Fitting a nanobody to a DUF4476 domain

A surface that mixes charged groups with aromatic rings is awkward to cover. The rings favor a close, greasy fit, while any charge or backbone group buried alongside them needs a partner to replace the water it loses. That is the problem posed by a patch of loops and helices on the DUF4476 domain-containing protein of Hymenobacter sp. CRA2. Every structure and binding outcome here is computed, and none is measured.

Target: MRARSFDDQKVVLAKQALAETDINSEDLRRLLSGIDFDRGRLELAKFAYAHVADRHNFYRVYDVFTFDASVREMQQYIEQNRGA

Starting nanobody: QVQLVESGGGLVQAGGSLRLACIASGRTFDINAMAWFRQAPGKEREFVAAIRLDGGIAYYGESVKGRFTISRDNAKNTVYLQMNRLKPEDTAVYFCAAILRGKNRLDSESRFDFWGQGTQVTVSS

Modelled complex:
């Protein structure tokens, strides 16, 4: 867990870049791969979901996560924010 | 194209220790991580621990965190599981598994491409 602060910085910068642009699922997958831990990956992925232009491909992102529990958390987020 | 052979299982009293080894051979360059899973009679396989072969980052299941340590020896393509403070609940067949590069979700048995034959660990009261 000692690298959490570096992940936090990466997440802040990525959110700033995404605030004004769309991203495709493959580019998001690559961006998330640069984050070391699933907590930061989840934070960024949840934020980025609204900016994903090809959401039908979003499932391709799931292999960035180290744990199935993180995949399920992201799936729950998507389900809870359907229609948002 | 990857063969995994486990060793080190056996019978031990509660509170004791065992060290399992898993030797990988074949196209080991293609492997992202190696892991240990275990299966008690009548139960599904349970994730125990995993280690990435690039960088050596280790991960543990909640039931073994703090008691078990996974490690590797790159020179021998070998991964070890040091099991300390063993409990009767740790009794199971322990399987070594390997997952290919480009894959993740290391706690999911369905993601793993290669499996060893298993080694029995029995912890008596």
């Amino acid at each position: 867990m000692r690298a959490r602060s570096f992940d936090d910085q990466k997440v802040v910068l990525a959110k700033q870049a995404l605030a004004e642009t769309d991203i495709n699922s493959e580019d998001l997958r690559r961006l998330l791969s640069g984050i070391d831990f699933d907590r930061g990956r989840l934070e960024l992925a949840k934020f980025a979901y609204a900016h994903v232009a090809d959401r039908h491909n979003f499932y391709r992102v799931y292999d960035v996560f180290t744990f199935d529990a993180s995949v399920r958390e992201m799936q729950q987020y998507i389900e809870q924010n359907r229609g948002a | 194209q990857v063969q995994l052979v486990e060793s080190g299982g056996g019978l031990v009293q509660a509170g004791g220790s065992l060290r399992l080894a898993c030797i990988a051979s074949g196209r080991t360059f293609d492997i992202n991580a190696m892991a240990w899973f275990r299966q008690a009679p009548g139960k599904e396989r349970e994730f125990v621990a995993a280690i990435r072969l690039d960088g050596g980052i280790a991960y543990y299941g909640e039931s073994v965190k703090g008691r078990f340590t996974i490690s590797r020896d790159n020179a021998k393509n070998t991964v070890y599981l040091q099991m300390n403070r063993l409990k009767p609940e740790d009794t199971a067949v322990y399987f070594c598994a390997a997952i290919l590069r480009g894959k993740n979700r290391l706690d999911s048995e369905s993601r793993f491409d290669f499996w060893g034959q298993g080694t029995q660990v029995t912890v008596s009261s």

Numbering runs sequentially along each chain, not by an antibody scheme. At the start, the binder's CDR2 loop meets the target's T66 and F67, while CDR3 runs along target residues D63 to D68. Each candidate carries swaps in the binder and is compared with the reference, the best design so far.

1. What happens to predicted binding with G55->F, I57->V and R111->K? Result: It likely goes up a lot, and this becomes the reference. In CDR2, two positions that had no steady contact now engage: F55 lies against the target's R2, and V57 against its D36 and F37. The binder's Y59 gains a hydrogen bond to the target's D36 backbone, while in CDR3, K111 gives up the arginine's salt bridge to target D63. Better CDR2 packing is a plausible cause, but this candidate cannot separate the three swaps.

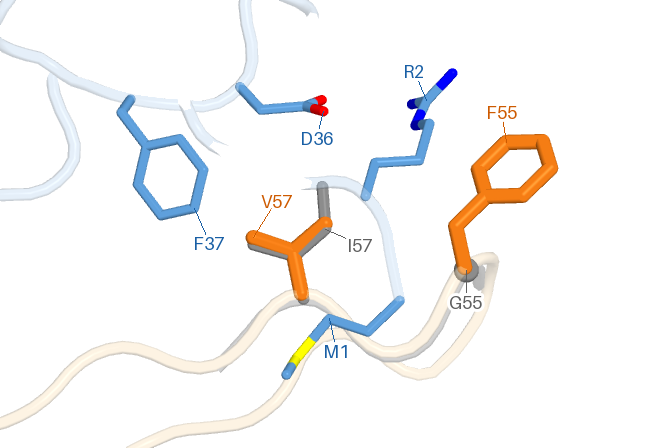
I57->V and G55->F near target M1, R2, D36 and F37, with the old binder laid onto the new pose, old side chains gray, new ones orange and target residues blue. Only one of the repeated predictions is pictured each time, with dashes for its possible hydrogen bonds; a bond that most other predictions lack is treated as absent in the text.

2. After F29->D, L106->F and K111->D, is the binder predicted to attach better? Result: No, far less well, with no reliable bound structure. In the reference, L106 in CDR3 touches the target's T66 and pairs backbones with it, whereas F29 in CDR1 and K111 make no lasting contact. Any of the three swaps could be responsible.

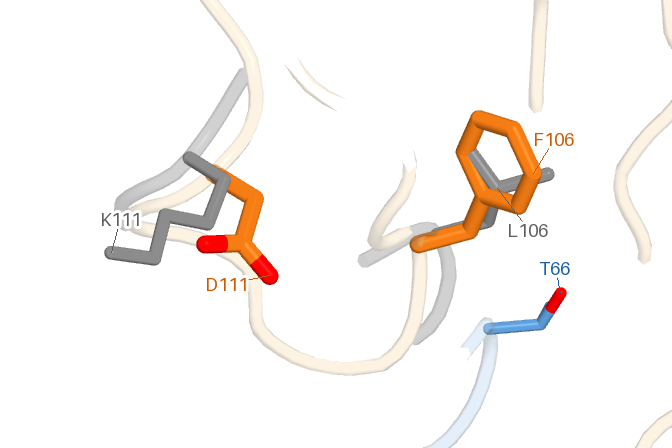
L106->F and K111->D with target T66, laid onto the earlier pose.

3. Would A58->T change predicted binding? Result: Yes, it is expected to be much weaker, and the binder's placement becomes uncertain. This CDR2 alanine only grazes the target's M1 and F37. It sits between two contacting residues, so a larger, branched side chain may disturb their fit.

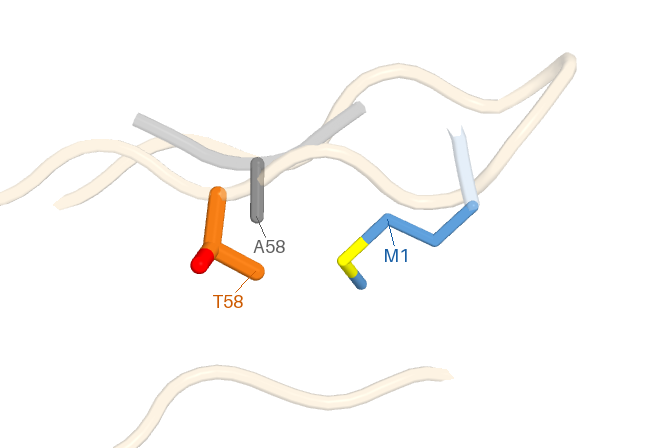
A58->T beside target M1.

4. If we make Y59->S, do we lose predicted affinity? Result: Yes, it falls sharply, leaving no dependable pose. The CDR2 tyrosine rests on the target's F37, T66 and F67 and hydrogen-bonds to its D36 backbone, linking two target loops. Serine keeps a hydroxyl but probably lacks the reach and surface for either job.

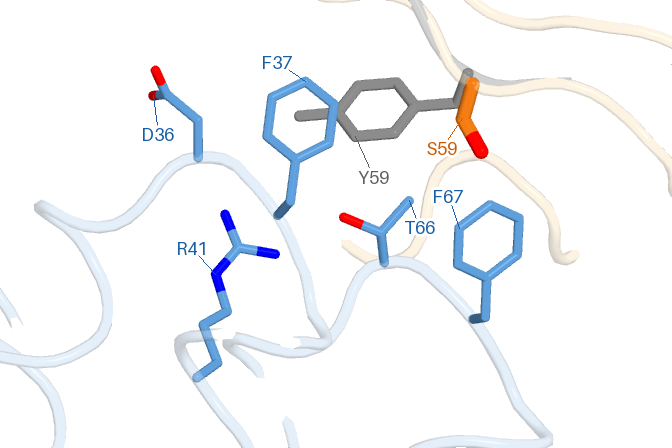
Y59->S near target D36, F37, T66 and F67, laid onto the earlier pose.

5. S110->E: keep or toss, going by predicted binding? Result: Keep; modelled binding improves, giving a new reference. Neither side chain at this CDR3 position holds a contact with the target, but nearby S108 picks up a hydrogen bond to the target's D68. The benefit may come indirectly, through the loop's shape.

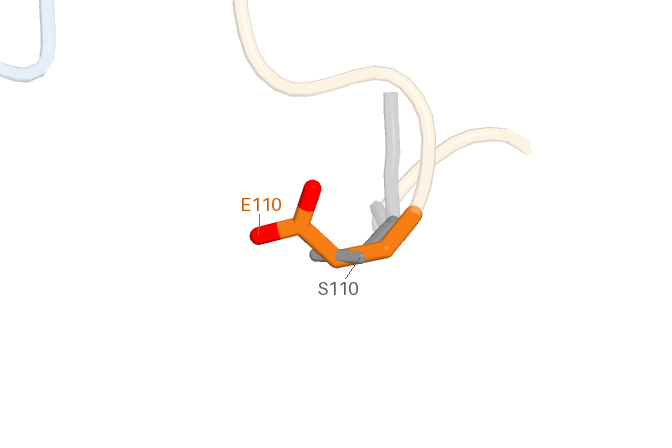
S110->E, with no target residue close enough to draw.

6. Suppose we swap in Y59->M. Is that a predicted upgrade? Result: No, a large downgrade, with no convincing complex. Methionine is greasy and fairly long, but it has neither a flat ring for the target's F37 and F67 nor a hydroxyl for its D36 backbone. Hydrophobicity alone seems insufficient.

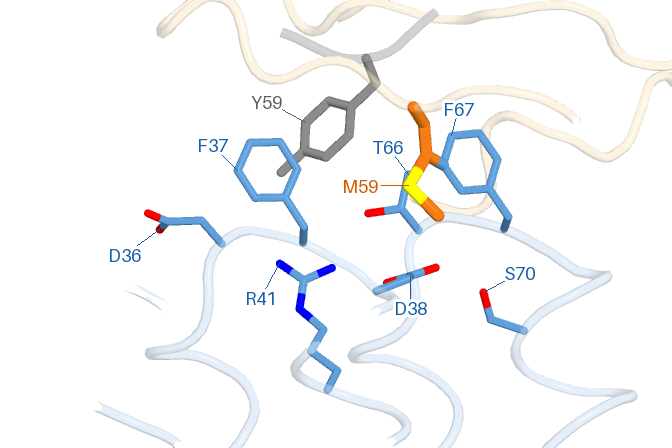
Y59->M among target D36, F37, T66 and F67.

7. What does R105->H do to predicted binding? Result: It likely drops steeply, and no pose can be trusted. This CDR3 arginine forms a salt bridge with the target's D68, hydrogen-bonds to its Y62 and F65 backbones, and lies against its F67 and D68. Histidine, shorter and mostly uncharged, probably cannot serve all those partners.

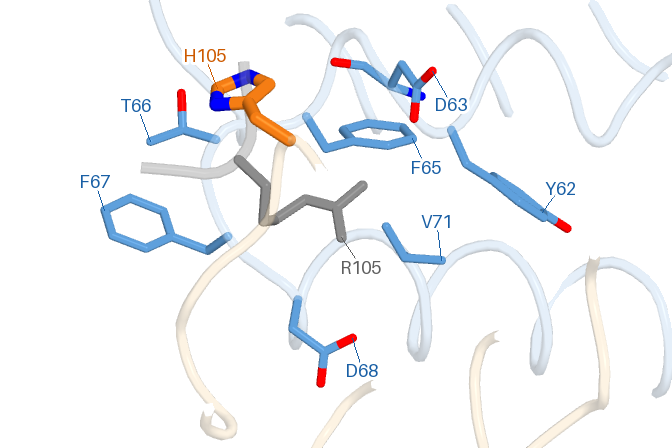
R105->H near target Y62, F65, F67 and D68.

8. Is the binder expected to attach better with F55->G, R105->Y and L106->F? Result: No, much less well. Y105 still bonds to the target's Y62 backbone and packs against its F65, D68 and V71, while F106 keeps the backbone bond to target T66 and also touches F67. But the salt bridge and S108's hydrogen bond to target D68 are gone, as is the packing of position 55 on target R2. The new contacts apparently fail to compensate, though no one swap can be blamed.

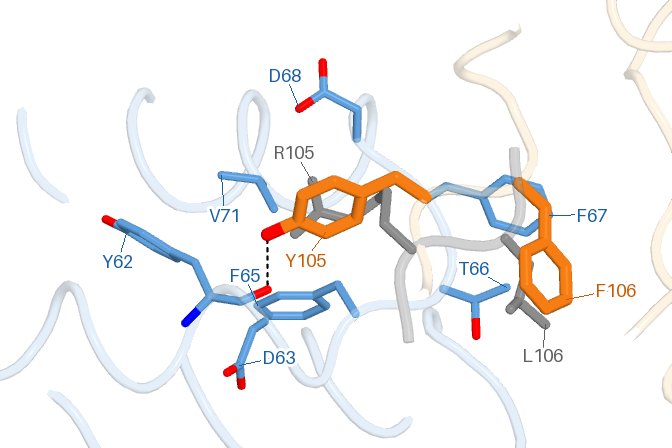
R105->Y and L106->F along target Y62, F65, T66, F67, D68 and V71.

9. Would L106->R bind any differently from the reference in the model? Result: Yes, far more weakly, without a settled pose. Leucine covers the target's T66 right beside a bond between the two backbones. A long, charged side chain may be a poor fit for that close approach.

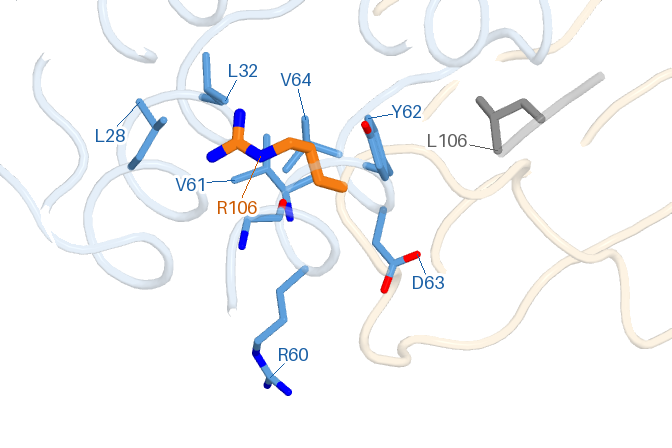
L106->R laid onto the earlier pose, with target residues including R60, V61, Y62, D63 and V64.

10. Does F55->G alone cost predicted affinity? Result: Yes, a great deal. Glycine scarcely reaches the target's R2, where the ring had packed, and the binder's R105 shifts its hydrogen bonds along the target backbone. This isolates F55 as a contributor, perhaps because an aromatic face suits arginine's flat, positive end.

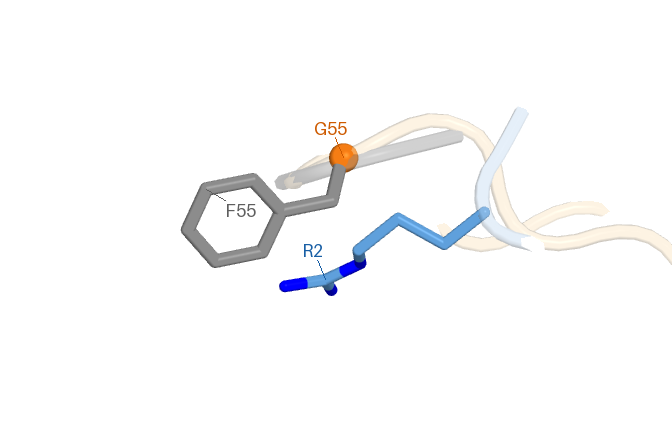
F55->G beside target R2.

11. R105->V: keep or toss, on the prediction? Result: Toss; computed binding is far worse and the docking is unresolved. Valine's short hydrocarbon side chain offers no charge for the target's D68 and no donors for its Y62 and F65 backbones, which likely explains the loss.

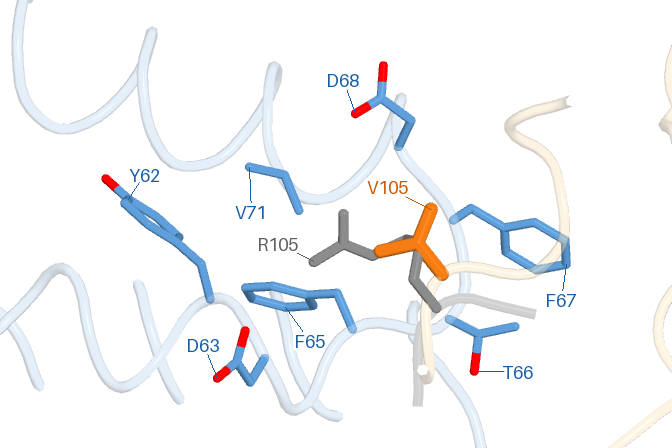
R105->V near target Y62, F65, F67 and D68.

12. Would swapping in E109->S be an upgrade for modelled binding? Result: Yes, a predicted upgrade, and it becomes the reference. This removes a negative charge from CDR3, but neither residue steadily touches the target, so the contacts do not explain the gain.

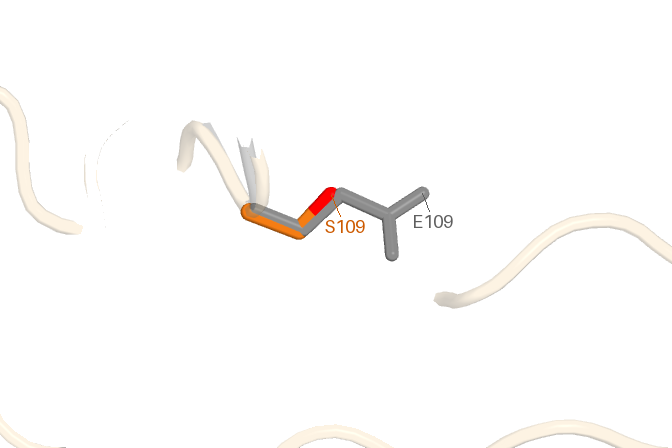
E109->S, with no target residue near enough to show.

13. Where does predicted binding go with D107->L? Result: It likely goes far down, with no credible bound arrangement. This CDR3 aspartate sits near the target's like-charged D68, which looks unfavorable. Yet it also hydrogen-bonds to that residue's backbone and rests against target F67. Leucine's side chain cannot accept a hydrogen bond, and that may matter more than relieving the repulsion.

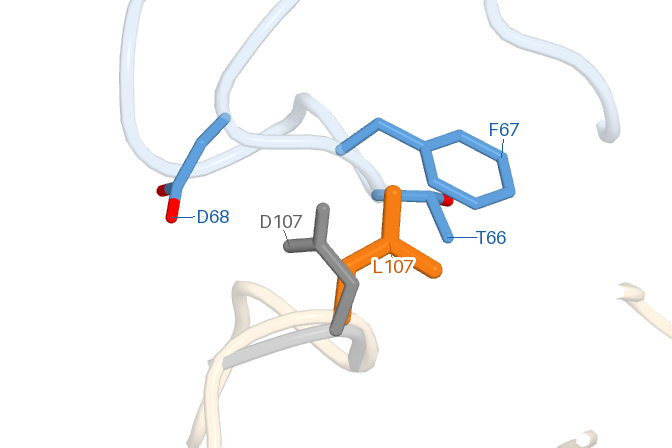
D107->L by target T66, F67 and D68, laid onto the earlier pose.

14. With R105->Y on its own, is attachment predicted to improve? Result: No, it is much poorer. Tyrosine found contacts alongside the other swaps of candidate 8, but here no reliable pose emerges. Like histidine and valine, it lacks arginine's combination of reach, positive charge and multiple hydrogen bond donors.

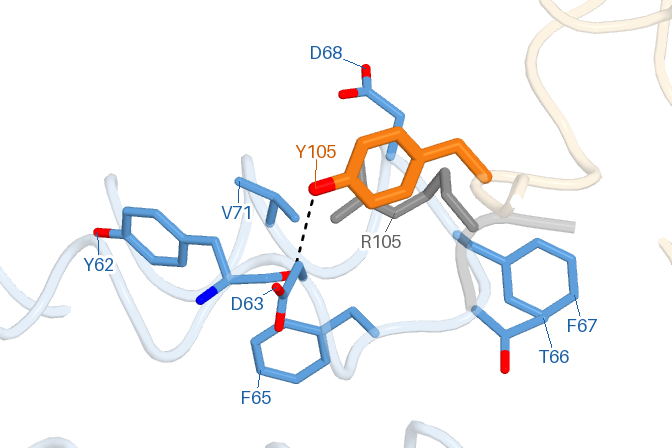
R105->Y near target Y62, F65, F67 and D68.

15. Would D107->K alter computed binding? Result: Yes, it is predicted to be far weaker, with the binder's position in doubt. Lysine could in principle attract the target's D68, but like leucine it cannot accept a hydrogen bond from that residue's backbone. Local geometry seems to count for more than matching charges.

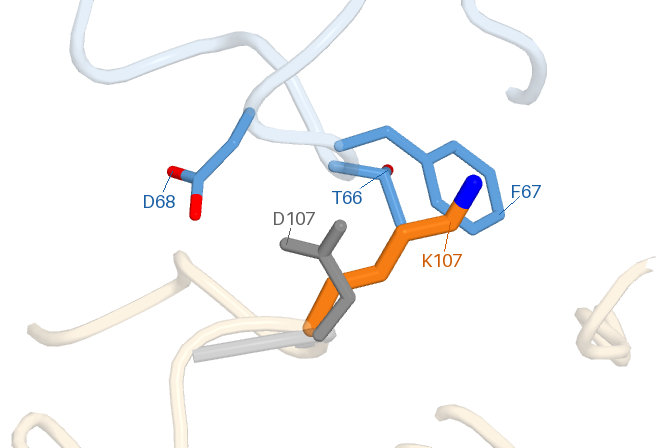
D107->K by target T66, F67 and D68, laid onto the earlier pose.

16. If we make V57->M, does predicted affinity suffer? Result: Yes, heavily, and no clear complex forms in the model. Valine fits against the target's D36 and F37, where the starting isoleucine made no steady contact. The spot may favor a compact side chain over a longer one.

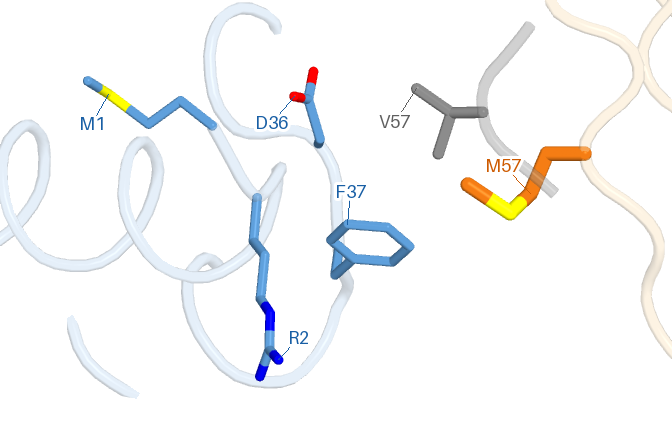
V57->M near target M1, R2, D36 and F37.

17. Y59->I: keep or toss, as far as modelled binding goes? Result: Toss; the prediction worsens greatly and the pose is unreliable. Isoleucine supplies bulk, but it joins serine and methionine in suggesting that the target's D36, F37 and F67 call for a ring and a hydroxyl together.

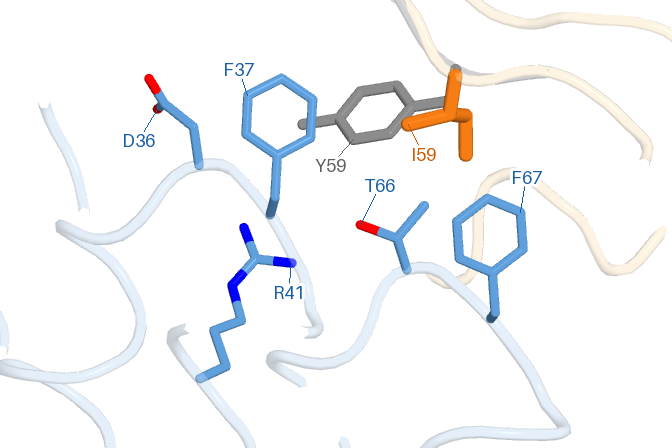
Y59->I near target D36, F37, T66 and F67, laid onto the earlier pose.

18. Suppose we try L106->S. Is that an expected upgrade? Result: No, a major predicted downgrade, with no firm placement. Serine has the same backbone with which to bond to the target's T66, but little side chain to cover it. Taken with the arginine swap, this suggests that leucine's nonpolar packing supports the backbone pairing.

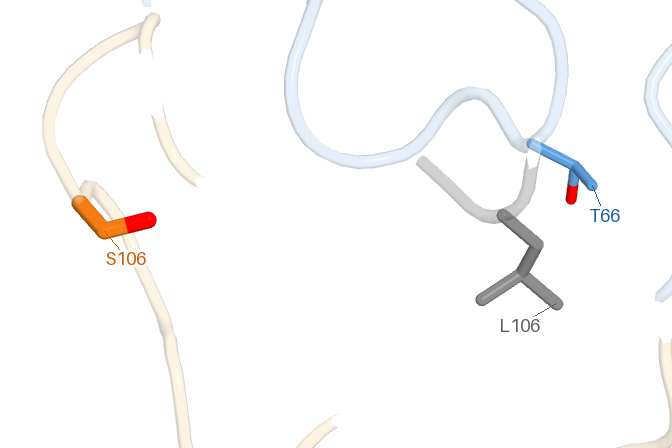
L106->S beside target T66, laid onto the earlier pose.

19. What happens to predicted binding with G56->Y? Result: It likely falls a long way. The CDR2 glycine just brushes the target's M1, while tyrosine packs against it, so the added contact does not explain the loss. The loop may need glycine's freedom to turn.

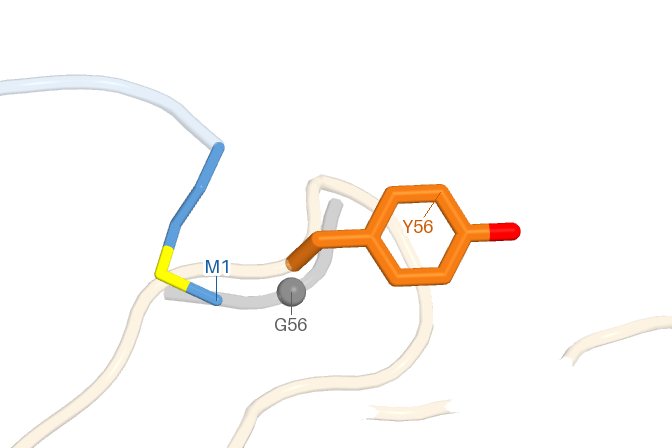
G56->Y beside target M1.

The best design overall is candidate 12, which carries G55->F, I57->V, E109->S, S110->E and R111->K. It is predicted to bind far better than the starting nanobody, with a confidently modelled interface.

Final nanobody: QVQLVESGGGLVQAGGSLRLACIASGRTFDINAMAWFRQAPGKEREFVAAIRLDFGVAYYGESVKGRFTISRDNAKNTVYLQMNRLKPEDTAVYFCAAILRGKNRLDSSEKFDFWGQGTQVTVSS

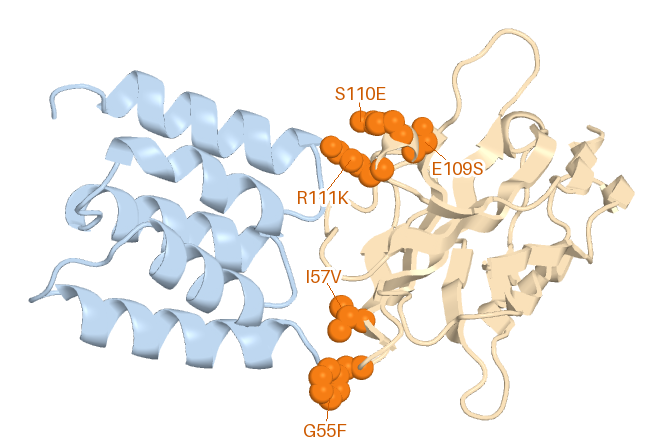
The whole final complex, with the target pale blue, the binder pale orange and side chains that differ from the start as orange spheres.

What does this target want from a binder? In CDR2, the predictions favor an aromatic ring at 55 against the target's R2, a compact valine at 57 against its D36 and F37, and tyrosine at 59 to bridge its two loops. In CDR3 they favor arginine at 105 for the target's D68 and nearby backbone, leucine at 106 over its T66, and aspartate at 107 to bond to its D68 backbone. Serine at 109 and glutamate at 110 are also preferred, though neither makes a steady contact.

The predictions argue against enlarging the binder's G56 or A58, and against replacements at 59, 105 or 107 that supply only part of the original chemistry. Above all, they caution against removing an apparent charge clash without checking which hydrogen bond goes with it.